# Minibinder variants against a small CPxCG-related zinc finger protein

The target is a small CPxCG-related zinc finger protein: MPQIFDFYCSNPDCGFEMPSGWGYYMYAVADDGERVHCPHPGEMRRAREVIGEDASQKEIDRRTGFNTQCFCIHCATQVDLDLDRDEKACPECQSNAVKTIDELVDEQCPVCEDETVVAEDTGAIA

The starting binder is: HLVPMNAENKKMYDDLMKDLEEKIKELEKSGKNKSVLRRLKRLHRVVFTFWSGPHPDYDDGYINFWLRFFRREFDRILQ

Folding the sequences together gives this model.
Amino acid sequence: MPQIFDFYCSNPDCGFEMPSGWGYYMYAVADDGERVHCPHPGEMRRAREVIGEDASQKEIDRRTGFNTQCFCIHCATQVDLDLDRDEKACPECQSNAVKTIDELVDEQCPVCEDETVVAEDTGAIA
Amino acid sequence: HLVPMNAENKKMYDDLMKDLEEKIKELEKSGKNKSVLRRLKRLHRVVFTFWSGPHPDYDDGYINFWLRFFRREFDRILQ
């Protein structure tokens, strides 16, 4: 089972963090167009609930994808982007200053600009 | 116990793990691109651990879907 990480600024007074996990997740597109998170380890079951229990593999492929969890440095907000389908830009402010969790780790914290973002292995398995 | 994989998926997994290990060794030797190296090492650990244990939802198509995504992640890190 994949490792679970906590992602946070090493400065305890800053409080910056990103969601625990790997930095990405599968989603399914609902009939209204909303991307619905499909949590591991039940992604395909959740996808079929969203799309239809009798959905063909072709329909599942068309209506599923992966979101990468990102941070817009310009807006200071968390944004989720499918890097296979979406432009790597903030959907709120259109800035290109968007970093994935993977790009944030071991780099200067985008909030306090003083200490670094760390990835801590929680010892948990999903 | 690794999830059983058909021949196509097993090859994709083995090729990805080999490519990751080779690139990690290359970067460790050169000392260049430390950020890329750390990102590849995290991906390697995720890919290696992802398939542990039997899982009722894992069929060949589902496994193929994740393996293709992990390959795209590898490519993105190296861009």
């Amino acid at each position: 089972m994949p490792q679970i990480f906590d992602f946070y600024c090493s400065n305890p007074d800053c409080g910056f963090e990103m969601p625990s996990g790997w930095g990405y997740y599968m989603y399914a597109v609902a009939d209204d167009g909303e991307r619905v998170h499909c949590p591991h380890p039940g992604e395909m079951r959740r996808a079929r609930e969203v799309i239809g229990e009798d959905a063909s593999q072709k329909e599942i492929d068309r209506r599923t994808g992966f979101n990468t969890q990102c941070f817009c440095i310009h807006c200071a907000t968390q944004v989720d982007l499918d890097l296979d389908r979406d432009e790597k830009a903030c959907p709120e402010c259109q800035s290109n200053a968007v970093k994935t969790i993977d790009e944030l780790v071991d780099e200067q914290c985008p909030v306090c600009e003083d200490e670094t973002v760390v990835a801590e292995d929680t010892g948990a398995i999903a | 116990h690794l999830v059983p994989m058909n021949a196509e998926n097993k090859k994709m997994y083995d090729d990805l793990m080999k490519d990751l290990e080779e690139k990690i060794k290359e970067l460790e030797k050169s000392g260049k691109n430390k950020s890329v190296l750390r990102r590849l090492k995290r991906l390697h650990r995720v890919v290696f651990t992802f398939w542990s244990g039997p899982h009722p939802d894992y069929d060949d198509g589902y496994i193929n879907f994740w393996l293709r995504f992990f390959r795209r992640e590898f490519d993105r890190i190296l861009q």

All structures here are models, and every statement about binding is a prediction computed from them, not a measurement.

## The polar contacts

The first mutant, R39K/Y58Q/F70Y/E73D, scores far below the starting design, which remains the baseline. Originally, binder R39 pairs with target D102, Y58 hydrogen-bonds to target H40, F70 rests on target Y24, and E73 only grazes the surface. The mutant cannot be placed reliably on the target, and the loss cannot be assigned to any one mutation.

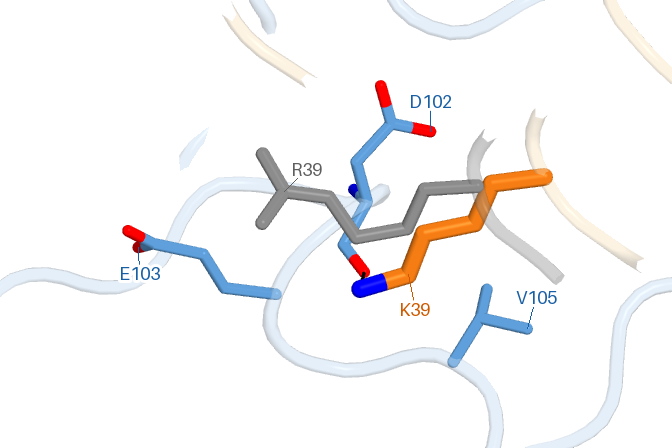
R39K near target D102, E103 and V105, with the old side chain in gray, the new one in orange and target residues in blue. These views use one predicted model apiece and draw its polar contacts as dashes; only those that persist from model to model count as bonds in the text.

Y58H leaves predicted binding about the same and is not kept. The binder's loop tyrosine lies against target H40 and hydrogen-bonds to it, while histidine makes no lasting contact, so that interaction appears dispensable.

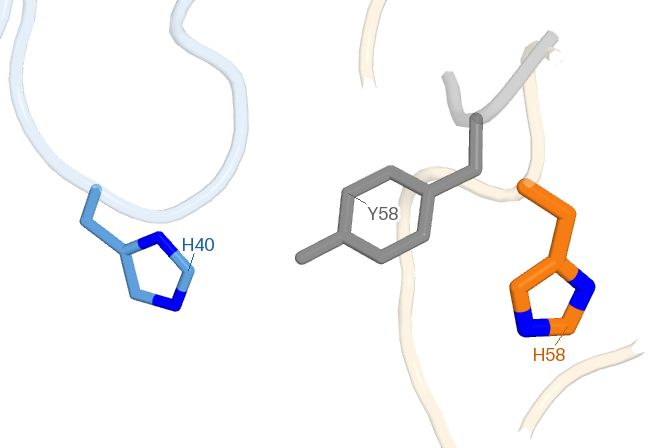
Y58H beside target H40.

R76K, on binder helix 3, is predicted to diminish binding. Lysine preserves the salt bridge to target D84 but gives up arginine's packing against target L83. Charge alone seems insufficient, perhaps because arginine also offers longer reach and a flat guanidinium face.

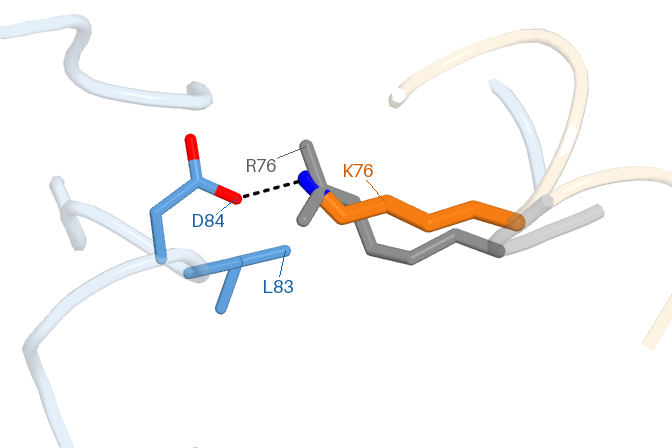
R76K with target L83 and D84.

## Around target H40 and the aromatic patch

F50Y/H55M/W66M/F69M is predicted to impair binding severely. Binder Y50 adds hydrogen bonds to target H40 and E43, while M55 keeps only the packing on target P41. On helix 3, both methionines still reach target F66 but lose target Y24, and position 66 also lets go of target M26 and E43. Trading broad rings for flexible chains is a plausible cause, though the mutations are not separated.

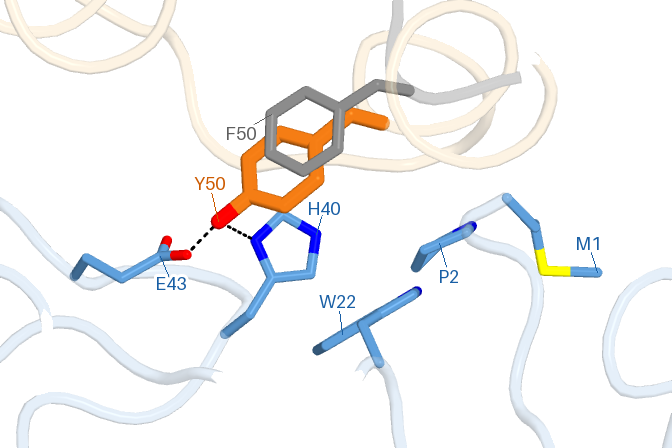
F50Y among target M1, P2, W22, H40 and E43.

F50V is predicted to boost binding and becomes the baseline. Phenylalanine on helix 2 lay against target P2 and H40; valine instead meets target W22 and makes a backbone hydrogen bond with H40. Binder W66 also exchanges its packing on target E43 for W22. The smaller residue may let this version of the binder settle more closely around the target tryptophan.

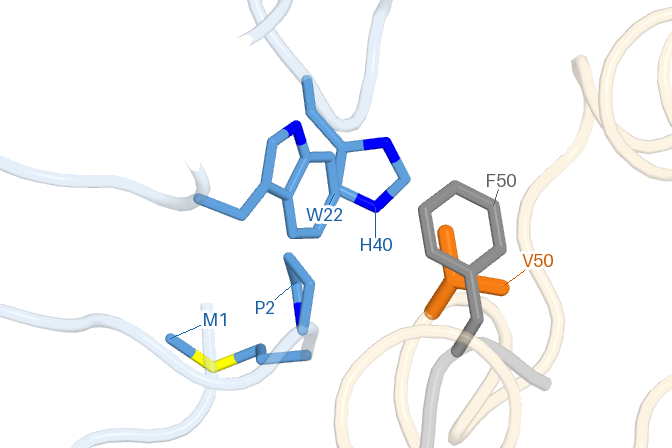
F50V with target M1, P2, W22 and H40.

## Along helices 2 and 3

R39E/D57E/R72A/R76P scores far below the new baseline, with no dependable bound arrangement. All four binder positions had made salt bridges: R39 to target D102, D57 to target R45, and R72 and R76 to target D84. Reversing one positive charge, deleting two others and putting proline in a helix could each contribute.

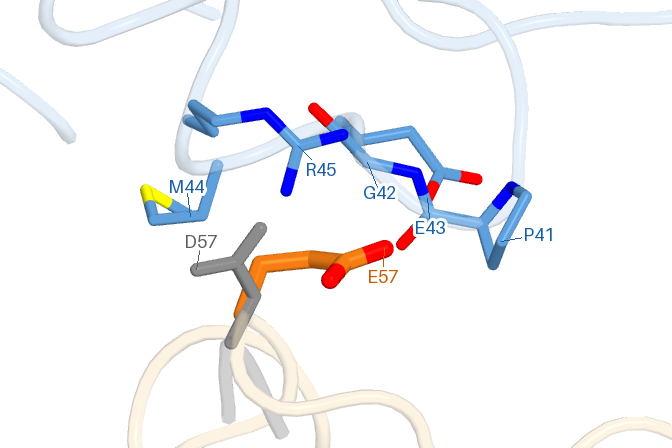
D57E near target P41, E43, M44 and R45, with the mutant overlaid on the earlier design's pose.

E73D alone is predicted to diminish binding sharply. Binder E73 merely brushes target Y24, yet shortening it leaves the complex poorly defined. The contacts do not explain this, although aspartate's weaker preference for helices might. This mutation could also have been enough to undermine the first mutant.

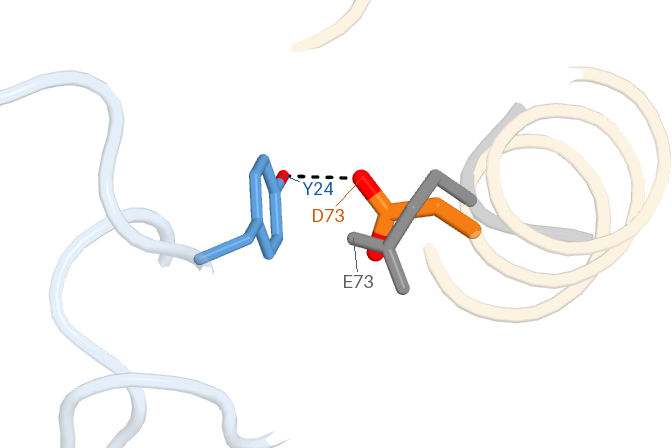
E73D next to target Y24.

R39K/R42Q/W66Y/F69V also scores far below the baseline. There, binder R39 and R42 both pair with target D102, W66 spans target W22, Y24, M26 and F66, and F69 shares Y24 and F66. The mutant gives no trustworthy placement, so reduced coverage of that patch and a lost charge are only possible explanations.

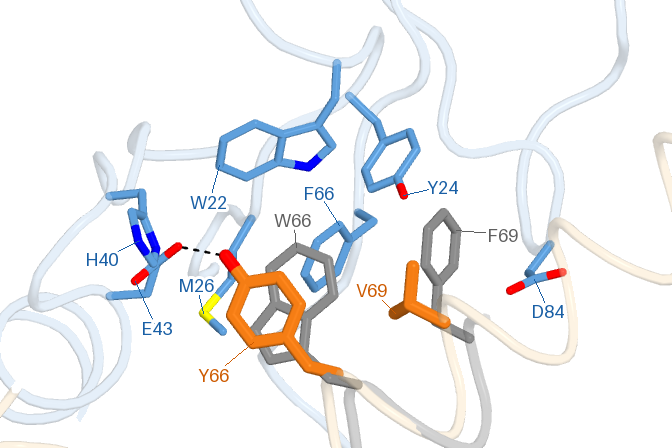
W66Y and F69V facing target W22, Y24, M26 and F66.

R45P in the binder is predicted to impair binding greatly. Arginine leaned on target Q3, which proline hardly reaches. Farther away, binder V50 loses target W22 and Y62 loses target M26, despite some new contacts elsewhere. Proline lacks the backbone NH a helix needs, so it probably distorts helix 2.

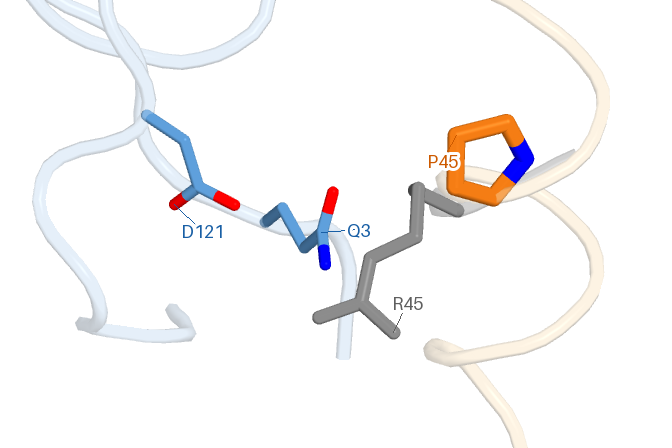
Binder R45P near target Q3 and D121.

## The connecting loop and the end of helix 3

With D57Q, the binder scores far below the baseline. The loop aspartate formed a salt bridge with target R45, whereas neutral glutamine lies against target P41 and hydrogen-bonds to its backbone. In this pose, the new bond seems a poor substitute for the charge pair.

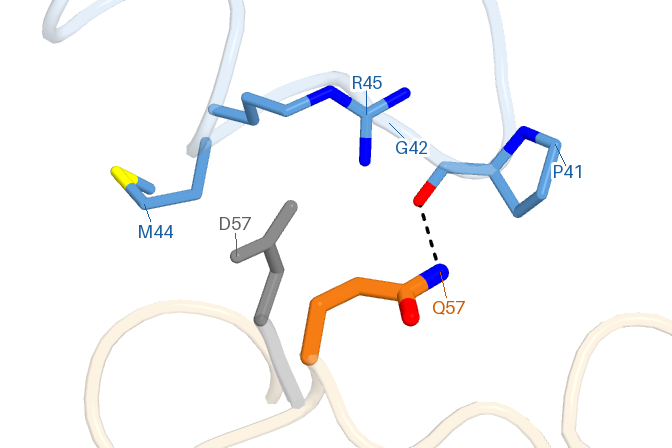
D57Q with target P41, G42, M44 and R45.

R76I is predicted to diminish binding steeply. Isoleucine cannot reproduce arginine's salt bridge to target D84, and the binder no longer finds a well-defined position. Hydrophobic character alone apparently does not suit this site, even beside target L83.

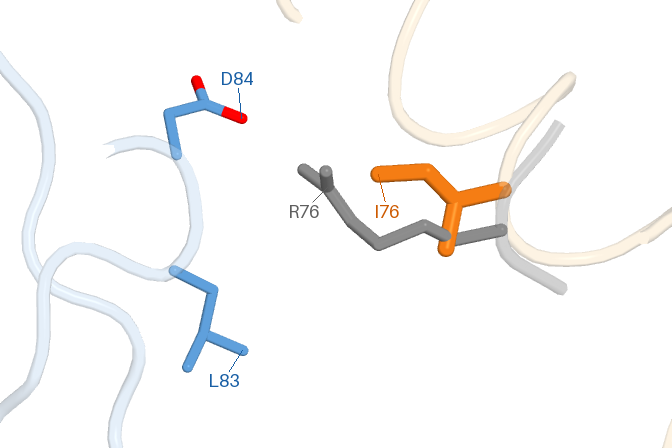
R76I beside target L83 and D84.

H55I scores below the baseline. The loop histidine rested on target P41, while isoleucine holds no consistent contact, although neighboring binder P54 now touches target A126. A flat ring may fit this surface better than a branched chain.

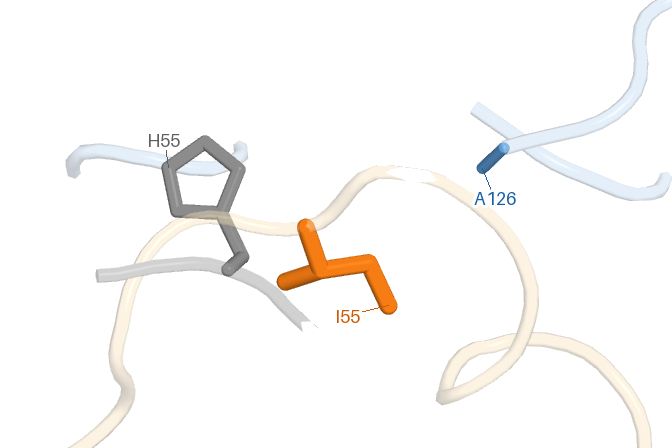
H55I near target A126, with the old binder overlaid on the new pose.

## Beside target D102 and D84

R42F is predicted to improve binding and joins F50V in the baseline. Arginine touched target F5 and V105 and paired with D102. Phenylalanine surrenders that salt bridge but nestles among target F7, Y24, I101, D102 and V105, a largely nonpolar site that likely suits a ring better. The binder also shifts: its R38 switches salt-bridge partner from target D106 to E107, and its R45 hydrogen-bonds to the backbone of target A119.

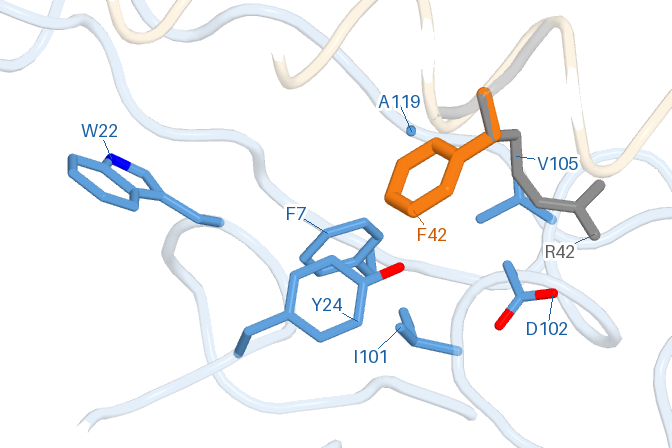
R42F among target F7, Y24, I101, D102 and V105, with the old binder overlaid on the new pose.

R76S scores far below this baseline. Arginine here pairs with target D84, lies against target L83 and hydrogen-bonds to the L83 backbone. Serine, short and uncharged, retains none of these contacts. Along with the lysine and isoleucine results, this suggests that the position needs both reach and positive charge.

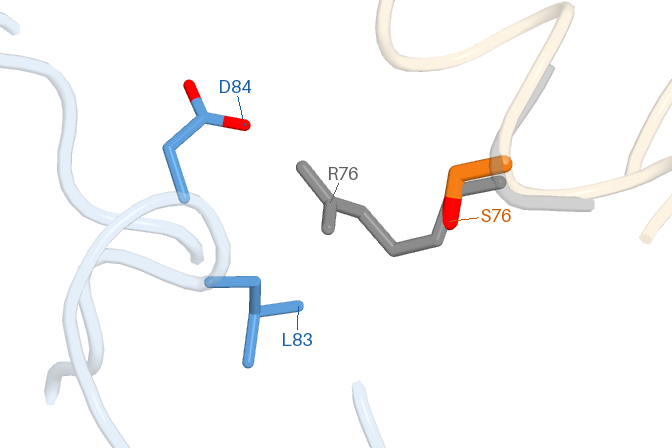
R76S opposite target L83 and D84.

## Around target M26 and P41

V50F/W51F/Y62L/F65L is predicted to boost binding, and all four mutations are carried forward. The restored binder F50 covers target P2, W22 and H40 and shares a backbone hydrogen bond with target M1. Binder F51 only skims M1, where tryptophan had no stable contact. On helix 3, L62 stays against target E43 and M44 without tyrosine's hydrogen bond, and L65 keeps target M26 and F66 but loses D61.

No single mutation can take the credit. Since valine scored above phenylalanine earlier, either the preference at position 50 depends on its surroundings or the other mutations outweigh a cost there.

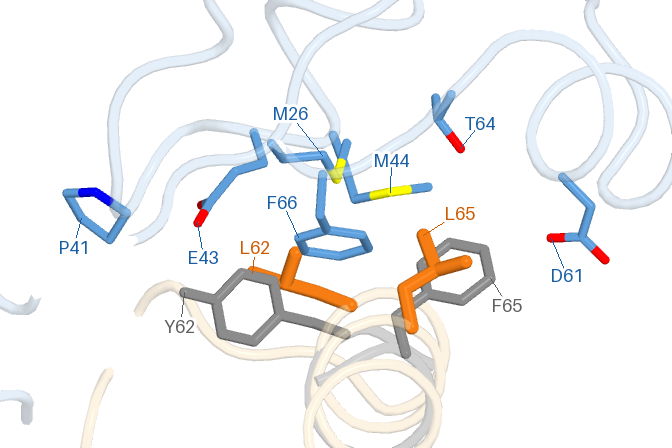
F65L and Y62L near target M26, E43, M44, D61 and F66.

H55W scores about level with the baseline and is not adopted. Histidine touched target M1 and P41 and hydrogen-bonded to the backbone of target A126; tryptophan moves onto target H40. Binder R45 gains a salt bridge to target D121, while binder T49 and F50 lose their backbone bonds to M1. The gains and losses seem to cancel.

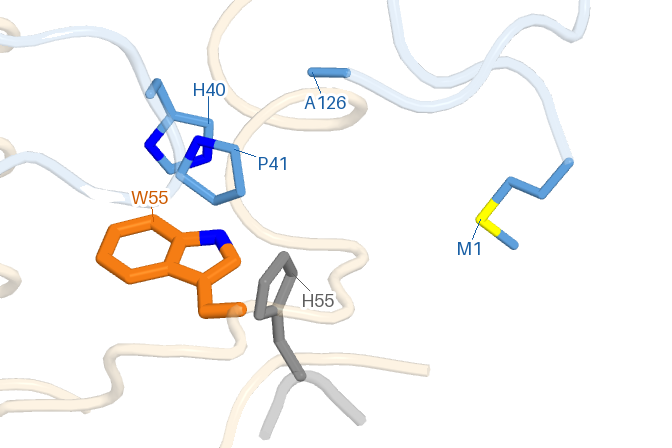
H55W with target M1, H40, P41 and A126.

## The whole interface

The best design carries R42F/W51F/Y62L/F65L relative to the start, scores far above it, and has a confidently modeled interface: HLVPMNAENKKMYDDLMKDLEEKIKELEKSGKNKSVLRRLKFLHRVVFTFFSGPHPDYDDGLINLWLRFFRREFDRILQ

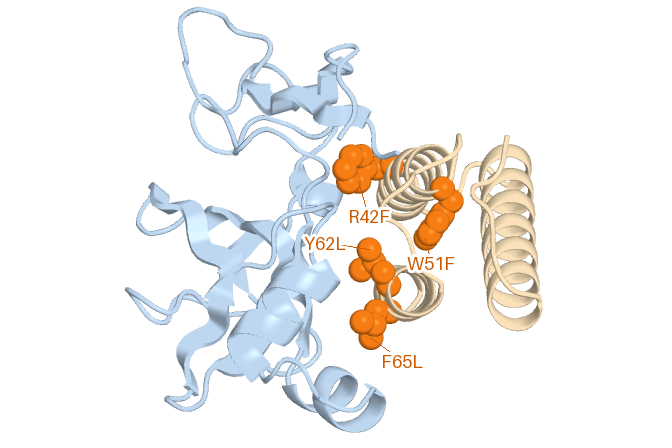
The final complex, with the target in pale blue, the binder in pale orange and side chains that differ from the start as orange spheres.

The predictions favor a binder that covers the target's exposed hydrophobic residues and flanks them with complementary charges. The clearest preferences are phenylalanine at binder position 42, against target F5, F7, Y24 and V105, and arginine at 76, against target L83 and D84. Binder W66 and F69 cover target Y24 and F66 and are best left as large aromatics, though they were only changed in groups. Leucine serves at 62 and 65, and position 50 takes valine or phenylalanine against target W22.

At the rim, binder R38, R39 and R72 meet the acidic target residues E107, D102, E103 and D84, although none of these arginines was tested alone. In the loop, the models favor a ring at 55 and tolerate histidine at 58. Aspartate is preferred to glutamine at 57, even though its salt bridge is absent from the final model. The changes to avoid are proline within the contact helices, any shortening of R76, and aspartate at 73, where a seemingly conservative swap carries a large predicted cost.